Talking through a nanobody for an Aliarcobacter receiver domain

The target is the cyclic-phosphate processing receiver domain-containing protein from Aliarcobacter.

Target sequence: MKNKLYLDDVRKLPDDSYFLVRSYEEAVNHVKENGIPSFISFDHDLGLDENNQLAKTGFDFAKWLVEMDIDNIFLFPKNFSFYVHSSNSVGKENIHSYLTNYLKFKNTK

Starting nanobody, numbered straight along the chain: QVQLVESGGGLVQAGGSLRLSCAASGSTSNPFTYGWYRQAPGKQRELVAAISAKGNAQYADSVKGRFTLSRDNAKNTVYLQMNSLKPEDTAVYYCNVFLRGSYWGQGTQVTVSS

Here is the predicted structure of the unmutated complex.
């Protein structure tokens, strides 16, 4: 049973309980097919796109998830939690603060 | 890089109204979710209103029915109309297009006297 998502362009899975996605686009497609998983582990930096420019990041994915929840398209599950495994300290803080603040906001509704 | 400038704060008596503005400039041309946050002395910063790119807004229970969040995409500006203000609404108000930990603006002070 794979209700845990691991977003990383290069690292191998920490264990077999994760579904691996290698890009923003793969992560988005996974959610479109399966809904928002109960757990997501985020990297921030996802490398370069096909034009040798910075790819969309794990932070872009976090923002997309919140947008989908606000619009009632894909909802965070009740028991949703996350981890940020990125070594990019600014990206890590951005993802962590964004999701933490949004989830607190949702719990007060 | 997006630059956000909050304005419209001030001193107001309880029951009064203020309209806060958040003007965005810089490299973003795409509308994203905007959030209005507030931080009272000694408290953590909290999200009180959010508006999606499509214009759907959500509010914390503490401000629902009193605050209205709207956006003007042509001006890259969001507005927080704050009515029926209470002393509990006293805080520094910040807007953010992207939450970036330590990259907050100076905010705009709202003080509601009893």
């Amino acid at each position: 049973m794979k209700n845990k998502l691991y977003l990383d362009d290069v690292r191998k899975l920490p264990d077999d309980s994760y579904f691996l996605v290698r890009s923003y686009e793969e992560a988005v497609n996974h959610v479109k097919e399966n809904g928002i998983p109960s757990f997501i582990s985020f990297d921030h930096d996802l490398g370069l796109d096909e034009n040798n420019q910075l790819a969309k990041t794990g932070f872009d994915f976090a923002k997309w998830l919140v947008e989908m929840d606000i619009d009632n398209i894909f909802l965070f599950p009740k028991n949703f939690s996350f981890y940020v495994h990125s070594s990019n300290s600014v990206g890590k803080e951005n993802i962590h603060s964004y999701l933490t603040n949004y989830l607190k906001f949702k719990n007060t509704k | 890089q997006v630059q956000l400038v909050e304005s419209g704060g001030g001193l107001v008596q309880a029951g009064g109204s203020l309209r806060l503005s958040c003007a965005a400039s810089g490299s973003t041309s795409n509308p994203f979710t905007y959030g209005w946050y507030r931080q009272a002395p000694g408290k953590q910063r909290e999200l009180v209103a959010a508006i999606s790119a499509k214009g759907n807004a959500q509010y914390a229970d503490s401000v629902k029915g009193r605050f209205t969040l709207s956006r003007d995409n042509a001006k890259n500006t969001v507005y927080l109309q704050m009515n029926s203000l209470k002393p509990e609404d006293t805080a520094v108000y910040y807007c953010n297009v992207f939450l970036r930990g330590s990259y907050w603006g100076q905010g705009t002070q709202v003080t509601v006297s009893s």

Every structure and every verdict on binding here is the output of a computer model; nothing has been measured at the bench.

1. The first mutant carries T33V+L99F+G101T. In the starting nanobody, T33 in the first CDR hydrogen-bonds to target E67. In the third CDR, L99 rests against target Y98, and G101 only brushes target N94 and S97. Following T33V+L99F+G101T, the target is predicted to be bound far worse than by the incumbent, which stays in place. The model gives no trustworthy placement for the three new side chains. Valine cannot make the side-chain hydrogen bond that threonine can, which may contribute, but with three replacements at once the blame can't be divided.

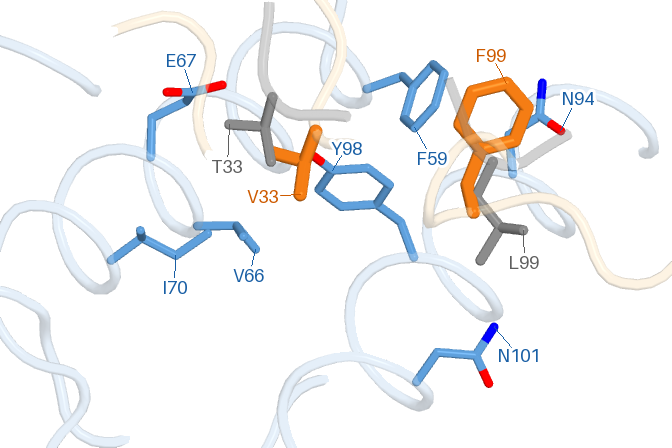
T33V and L99F, with the old side chains gray, the new ones orange and the target's residues blue, including E67, Y98 and N101. Here and below, any dashes link polar atoms that lie close in one sampled model; some don't hold up in repeat predictions, and the text doesn't count them.

2. Next, a single replacement, T33L, on the same starting design. The residue at stake is again the first-CDR threonine with its hydrogen bond to target E67. Predicted affinity for the target after T33L: reduced, and plainly so. The incumbent is kept. No reliable pose comes back for L33, so its contacts can't be read. One likely factor is that leucine's nonpolar side chain has no way to replace threonine's hydrogen bond to the acidic E67.

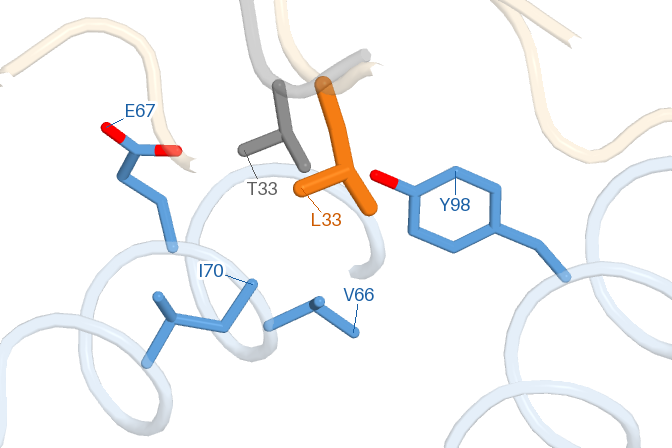
T33L beside target residues V66, E67, I70 and Y98.

3. Now S102Q, near the end of the third CDR. S102 has no lasting contact with the target in the incumbent. After S102Q, the binder is expected to show parity in affinity with the incumbent, so the replacement is not carried forward. The model does draw something new: Q102 hydrogen-bonds to target S97. Glutamine is longer than serine and still polar, which probably lets it reach. One added hydrogen bond, though, needn't shift the predicted balance.

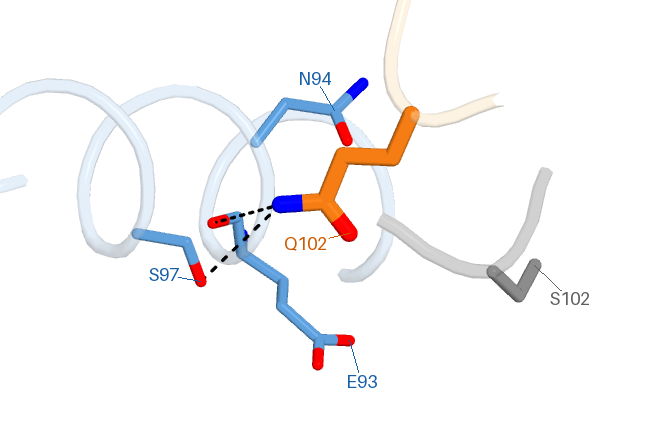
S102Q near target residues E93, N94 and S97, with the old binder laid onto the new pose.

4. This mutant combines S52N+L99W+G101Y. S52, in the second CDR, sits against target I70 and hydrogen-bonds to target D71. L99 leans on target Y98, and G101 grazes target N94 and S97. According to the prediction, S52N+L99W+G101Y makes the binder far worse at holding the target, and the incumbent stands. None of the new side chains is placed with confidence. All three are larger than what they replace, so crowding is a fair suspicion, but the trial can't say at which position.

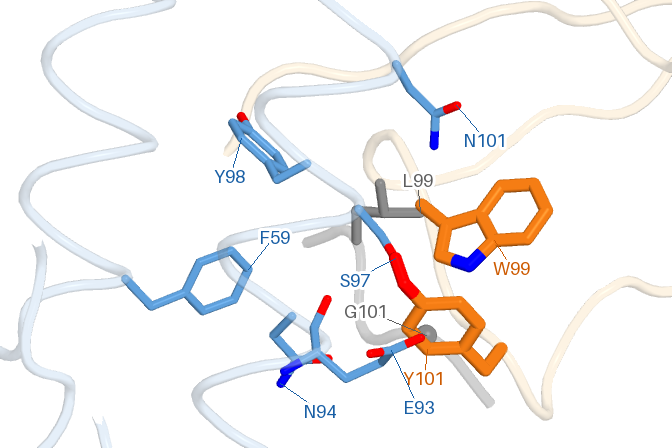
L99W and G101Y, drawn with target residues including F59, N94, S97 and Y98.

5. Back to a single replacement: N56F, in the second CDR. N56 hydrogen-bonds to target D71. The binder bearing N56F is predicted to underperform the incumbent, by a plain margin, and N56 stays. F56 has no dependable pose. The likely reason is polarity: phenylalanine's side chain can't form a hydrogen bond of the kind asparagine offers, and it puts a greasy ring near an acidic residue.

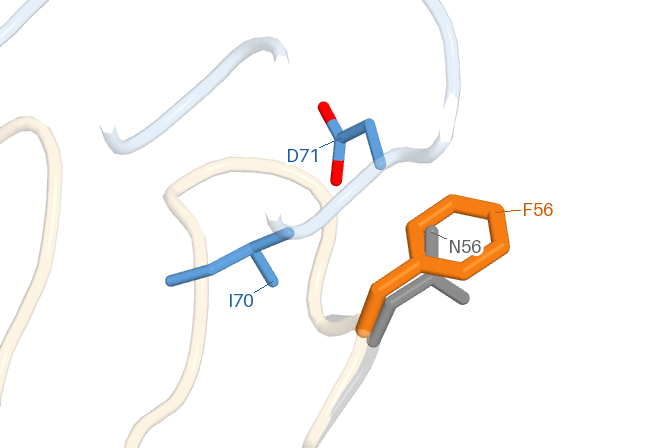
N56F beside target residues I70 and D71.

6. The next mutant carries S52K. Recall what S52 does: it rests on target I70 and hydrogen-bonds to target D71. Modelled status of S52K: affinity strongly diminished versus the incumbent, which is retained. The lysine can't be placed reliably. On charge alone, one might expect lysine to enjoy the acidic D71. The prediction says otherwise, and the inference is that size matters more here, since lysine is much longer than serine.

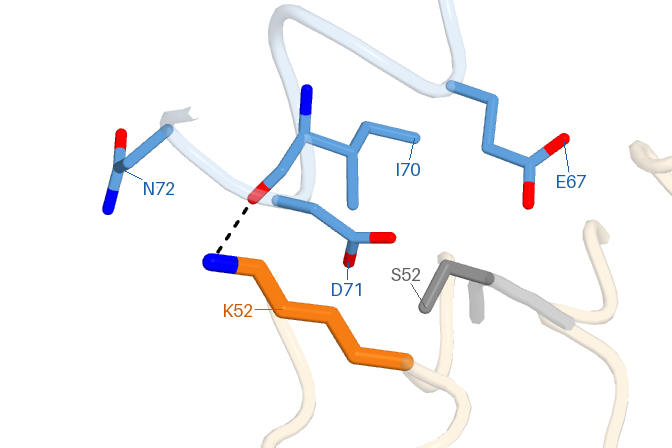
S52K with target residues E67, I70, D71 and N72.

7. Here come T33R+S52R+L99I, spread over all three CDRs. T33 brings its hydrogen bond to target E67, S52 its contact with target I70 and hydrogen bond to D71, and L99 its contact with target Y98. Following T33R+S52R+L99I, the target is predicted to be bound far worse than by the incumbent, so nothing is carried forward. No replacement gets a confident pose. Two bulky, charged arginines in place of small residues may be hard to fit, despite the acids nearby. The isoleucine's share is unknown.

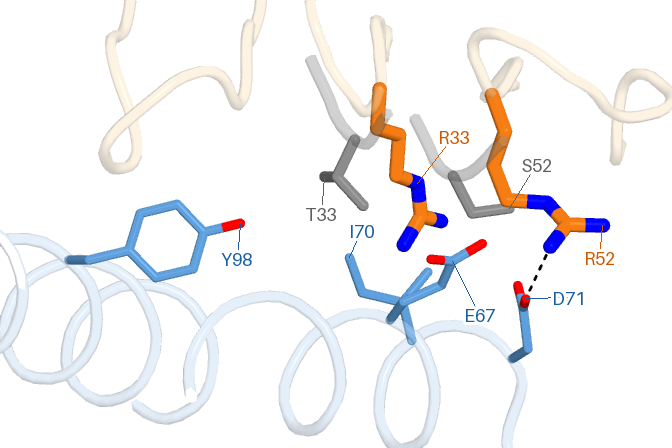
T33R and S52R beside target residues E67, I70, D71 and Y98.

8. This mutant stays within the second CDR: K54R+Q58Y+Y59Q. Q58 is the busy one, hydrogen-bonding to the backbone of target I70 and lying against I70, F105 and K109. K54 lightly meets target E67, D71 and I73, while Y59 lightly meets F105 and K109. Predicted affinity for the target after K54R+Q58Y+Y59Q: heavily reduced, with the incumbent unchanged. The new poses aren't trustworthy. Losing Q58's amide side chain is a plausible cost, though the trio hides each member's effect.

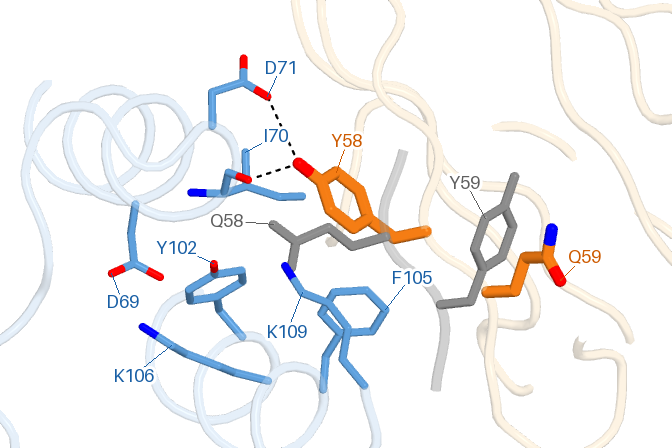
Q58Y and Y59Q, with target residues including I70, Y102, F105 and K109.

9. Now F32G+F98M+S102Q. F32, in the first CDR, has no steady contact with the target. F98, in the third, sits against target F59 and K63. S102 touches nothing lasting. After F32G+F98M+S102Q, the binder is predicted to show a gain in affinity over the incumbent, and all three replacements are carried forward. G32 now just grazes target E67, M98 rests on target Y98, and Q102 makes no steady contact in this pose. Methionine is nonpolar and flexible, which may help it settle against the target's tyrosine. S102Q alone was neutral earlier, but the trial doesn't separate the three.

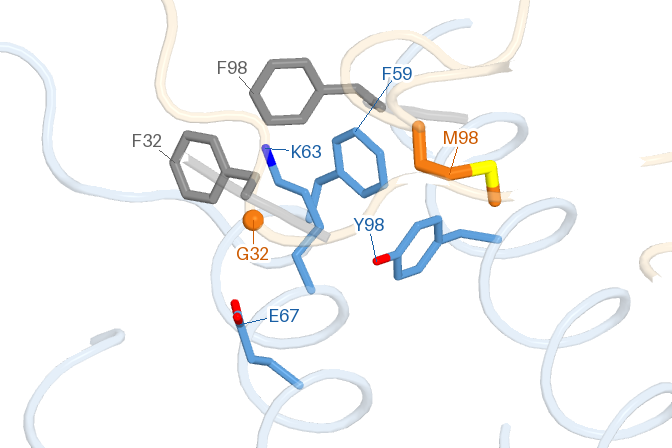
F32G and F98M beside target residues F59, K63, E67 and Y98.

10. On that new incumbent, the replacement is L99Y. In this background L99 has only slight contact with target F59 and K63. According to the prediction, L99Y makes the binder better at holding the target, and Y99 joins the incumbent. The backbone of Y99 now hydrogen-bonds to target K63, and neighboring M98 gains contact with the same lysine. Since that hydrogen bond comes from the backbone, it doesn't by itself explain why a tyrosine side chain should help.

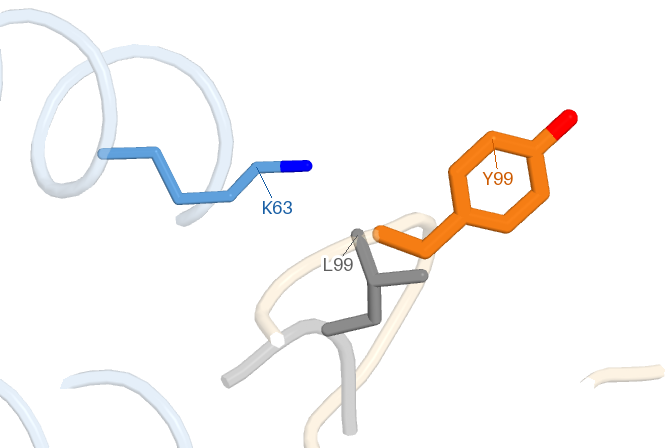
L99Y beside target residue K63.

11. We return to the first CDR with T33I. The threonine's situation has changed: in the current incumbent it only lightly meets target E67, I70 and Y98. The binder bearing T33I is predicted to outperform the incumbent, and I33 is carried forward. It lies against target K63, V66 and E67, while Q102 gains contact with target Y98. Some contacts go: K54 leaves target D71, and Y99 loses its backbone hydrogen bond to K63. The likely gain is nonpolar contact, with V66 an obvious partner for isoleucine.

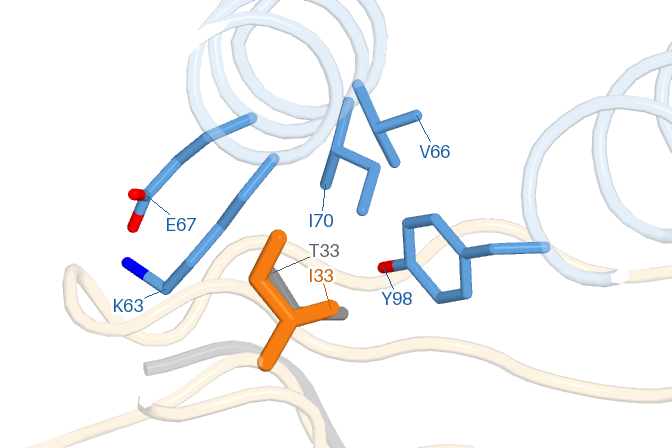
T33I beside target residues K63, V66, E67, I70 and Y98.

12. The next mutant carries M98D, in the third CDR. M98 now sits against target F59, K63 and Y98. Modelled status of M98D: affinity diminished versus the incumbent, so methionine stays. D98 keeps its place by K63 and Y98 but gives up F59. Elsewhere, I33 gains target I70 and Q44 a hydrogen bond to K104, while I33 leaves K63, and both A53's backbone hydrogen bond to E67 and Q102's hydrogen bond to S97 disappear. A charged aspartate is probably a poor partner for the aromatic F59, even with a lysine close by.

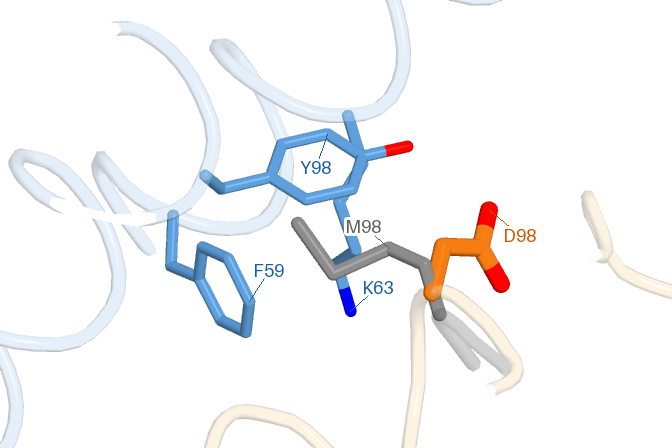
M98D beside target residues F59, K63 and Y98.

13. S52K appears again, this time on the improved background. S52 now rests against target E67 and I70 and still hydrogen-bonds to D71. Following S52K, the target is predicted to be bound far worse than by the incumbent, which keeps its serine. Once more, K52 has no reliable pose. The changes around it haven't made room for lysine, it seems, and its length remains the likeliest problem.

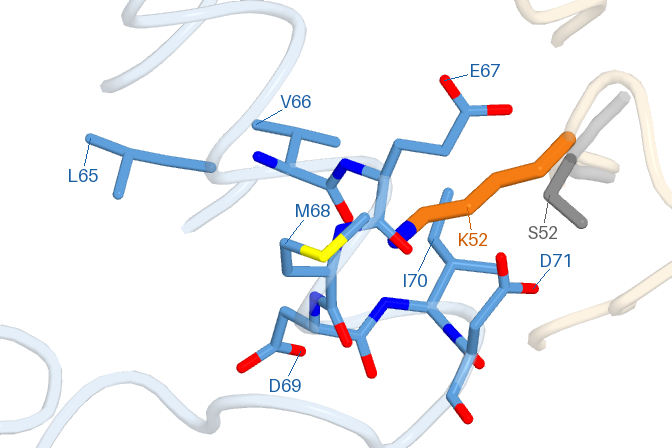
S52K laid onto the earlier design's pose, with target residues including E67, I70 and D71.

14. Same position, different chemistry: S52Y. The serine's partners are those just described, target E67, I70 and D71. Predicted affinity for the target after S52Y: sharply reduced, and S52 is kept. The tyrosine can't be placed with confidence. Tyrosine is uncharged and can form hydrogen bonds, yet it fares as badly as lysine. What the two share is bulk, which supports the idea that this spot has little space.

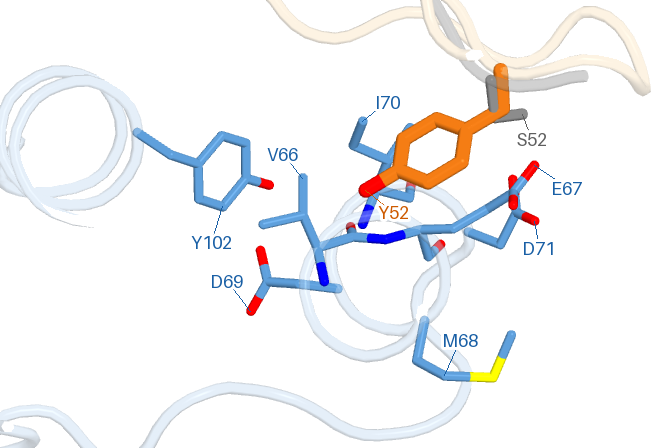
S52Y laid onto the earlier design's pose, with target residues including E67, I70, D71 and Y102.

15. Now I33K, in the first CDR. I33 lies against target K63, V66 and E67. After I33K, the binder is predicted to show a large loss in affinity relative to the incumbent, and the isoleucine remains. The model gives no usable pose for K33. Lysine could in principle favor the acidic E67, but it would also bring a positive charge toward K63 and give up a compact nonpolar side chain beside V66.

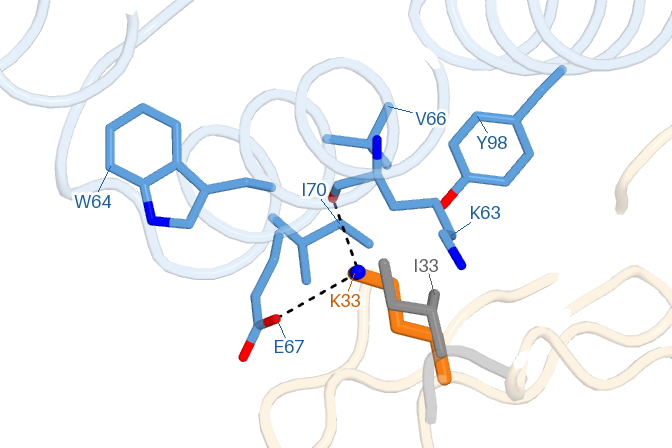
I33K with target residues including K63, V66, E67 and I70.

16. This mutant carries R100M, in the third CDR. R100 has only a glancing contact with target F59. According to the prediction, R100M makes the binder far worse at holding the target, so R100 stays. M100 has no steady target contact. Nearby, I33 leaves target K63, and Q102 loses both its hydrogen bond to S97 and its contact with Y98. The arginine's own contact is too slight to explain so large a drop. It may matter indirectly, through its neighbors, but the contacts don't settle that.

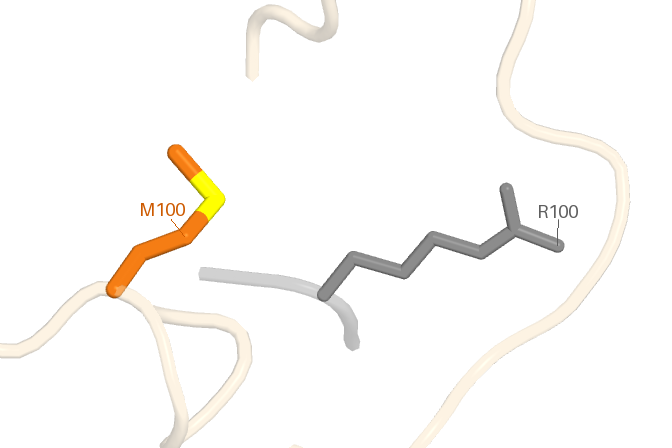
R100M with the old binder laid onto the new pose, where no target residue is close enough to be drawn.

17. In the second CDR, the replacement is A53S. A53 hydrogen-bonds to target E67 through its backbone. The binder bearing A53S is predicted to outperform the incumbent, and S53 is carried forward. The backbone hydrogen bond survives, and the serine side chain adds another to E67. Q44 also gains a hydrogen bond to target K104, and M98 reaches A62. The likely reason is simple: serine is nearly as small as alanine, but polar enough to engage an acid.

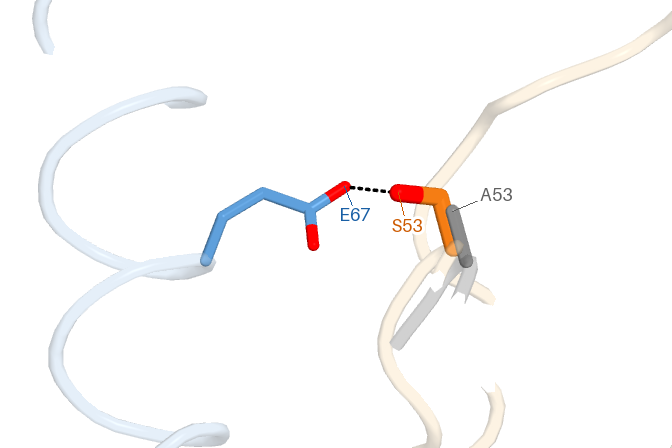
A53S beside target residue E67.

18. Finally, I33L, exchanging one nonpolar side chain for another of the same size. I33 rests against target K63, V66 and E67. Modelled status of I33L: affinity greatly diminished versus the incumbent, which therefore keeps I33. This time the new residue is placed: L33 turns to target I70 and Y98 instead. Q44's hydrogen bond to K104, S52's contact with I70 and M98's contact with A62 are all lost. Since size and polarity barely differ, the branching of the side chain probably decides which target residues it meets.

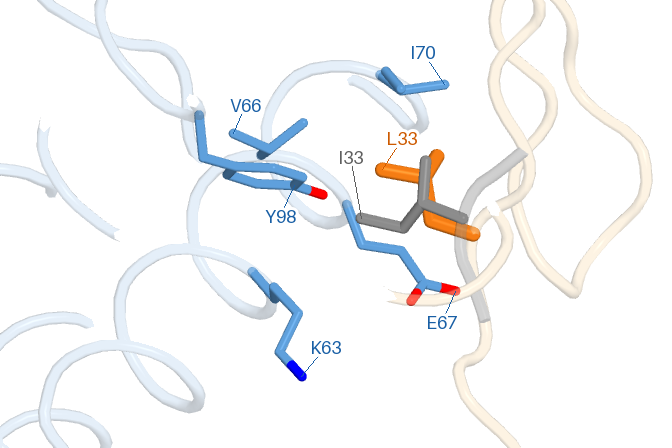
I33L beside target residues K63, V66, E67, I70 and Y98.

So the overall best is the A53S mutant, which carries F32G+T33I+A53S+F98M+L99Y+S102Q relative to the start and is predicted to bind far better than it.

Final nanobody sequence: QVQLVESGGGLVQAGGSLRLSCAASGSTSNPGIYGWYRQAPGKQRELVAAISSKGNAQYADSVKGRFTLSRDNAKNTVYLQMNSLKPEDTAVYYCNVMYRGQYWGQGTQVTVSS

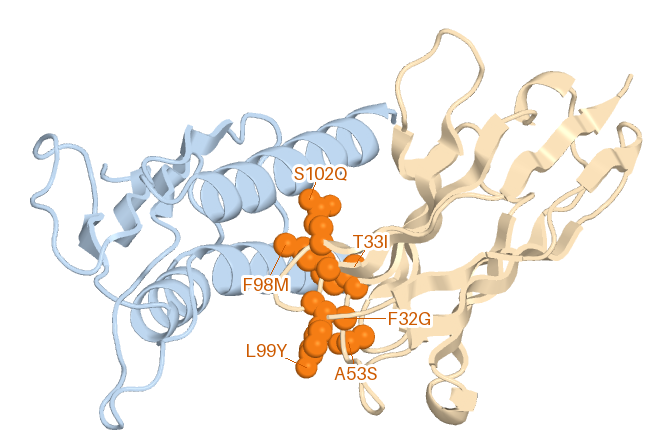
The whole final complex, with the target pale blue, the binder pale orange and the side chains that differ from the start shown as orange spheres.

What does this target want from a binder? The predictions favor a compact nonpolar residue at binder position 33, against target K63, V66 and E67. Isoleucine suits it in the later background; leucine fails in both backgrounds, and lysine fails too. At position 52 they favor a small serine beside target I70 and D71. Lysine and tyrosine each fail there alone, and asparagine and arginine appear only in losing combinations.

Next door, position 53 wants something small and polar for target E67, and position 56 keeps an asparagine for D71 rather than a phenylalanine. Q58, with its hydrogen bond to the backbone of I70, looks worth keeping, though its only test came with two other replacements.

In the third CDR, methionine at 98 meets target F59, A62, K63 and Y98, and aspartate there is worse. Tyrosine at 99 helps, for reasons the contacts leave open, and R100 should stay even though it hardly meets the target. Glutamine at 102 can reach S97 and Y98, but was neutral when tested alone.

The framework contributes as well: Y37 meets target N101, L47 meets Y102 and F105, A60 meets F105, and Q44 hydrogen-bonds to K104. None of these was varied, so keeping them is the cautious choice. K64 sits near target K109 with the same charge, a possible weak point that also went untested.

Above all, avoid bulk at 52, and don't count on a nearby opposite charge to rescue a side chain that fits poorly.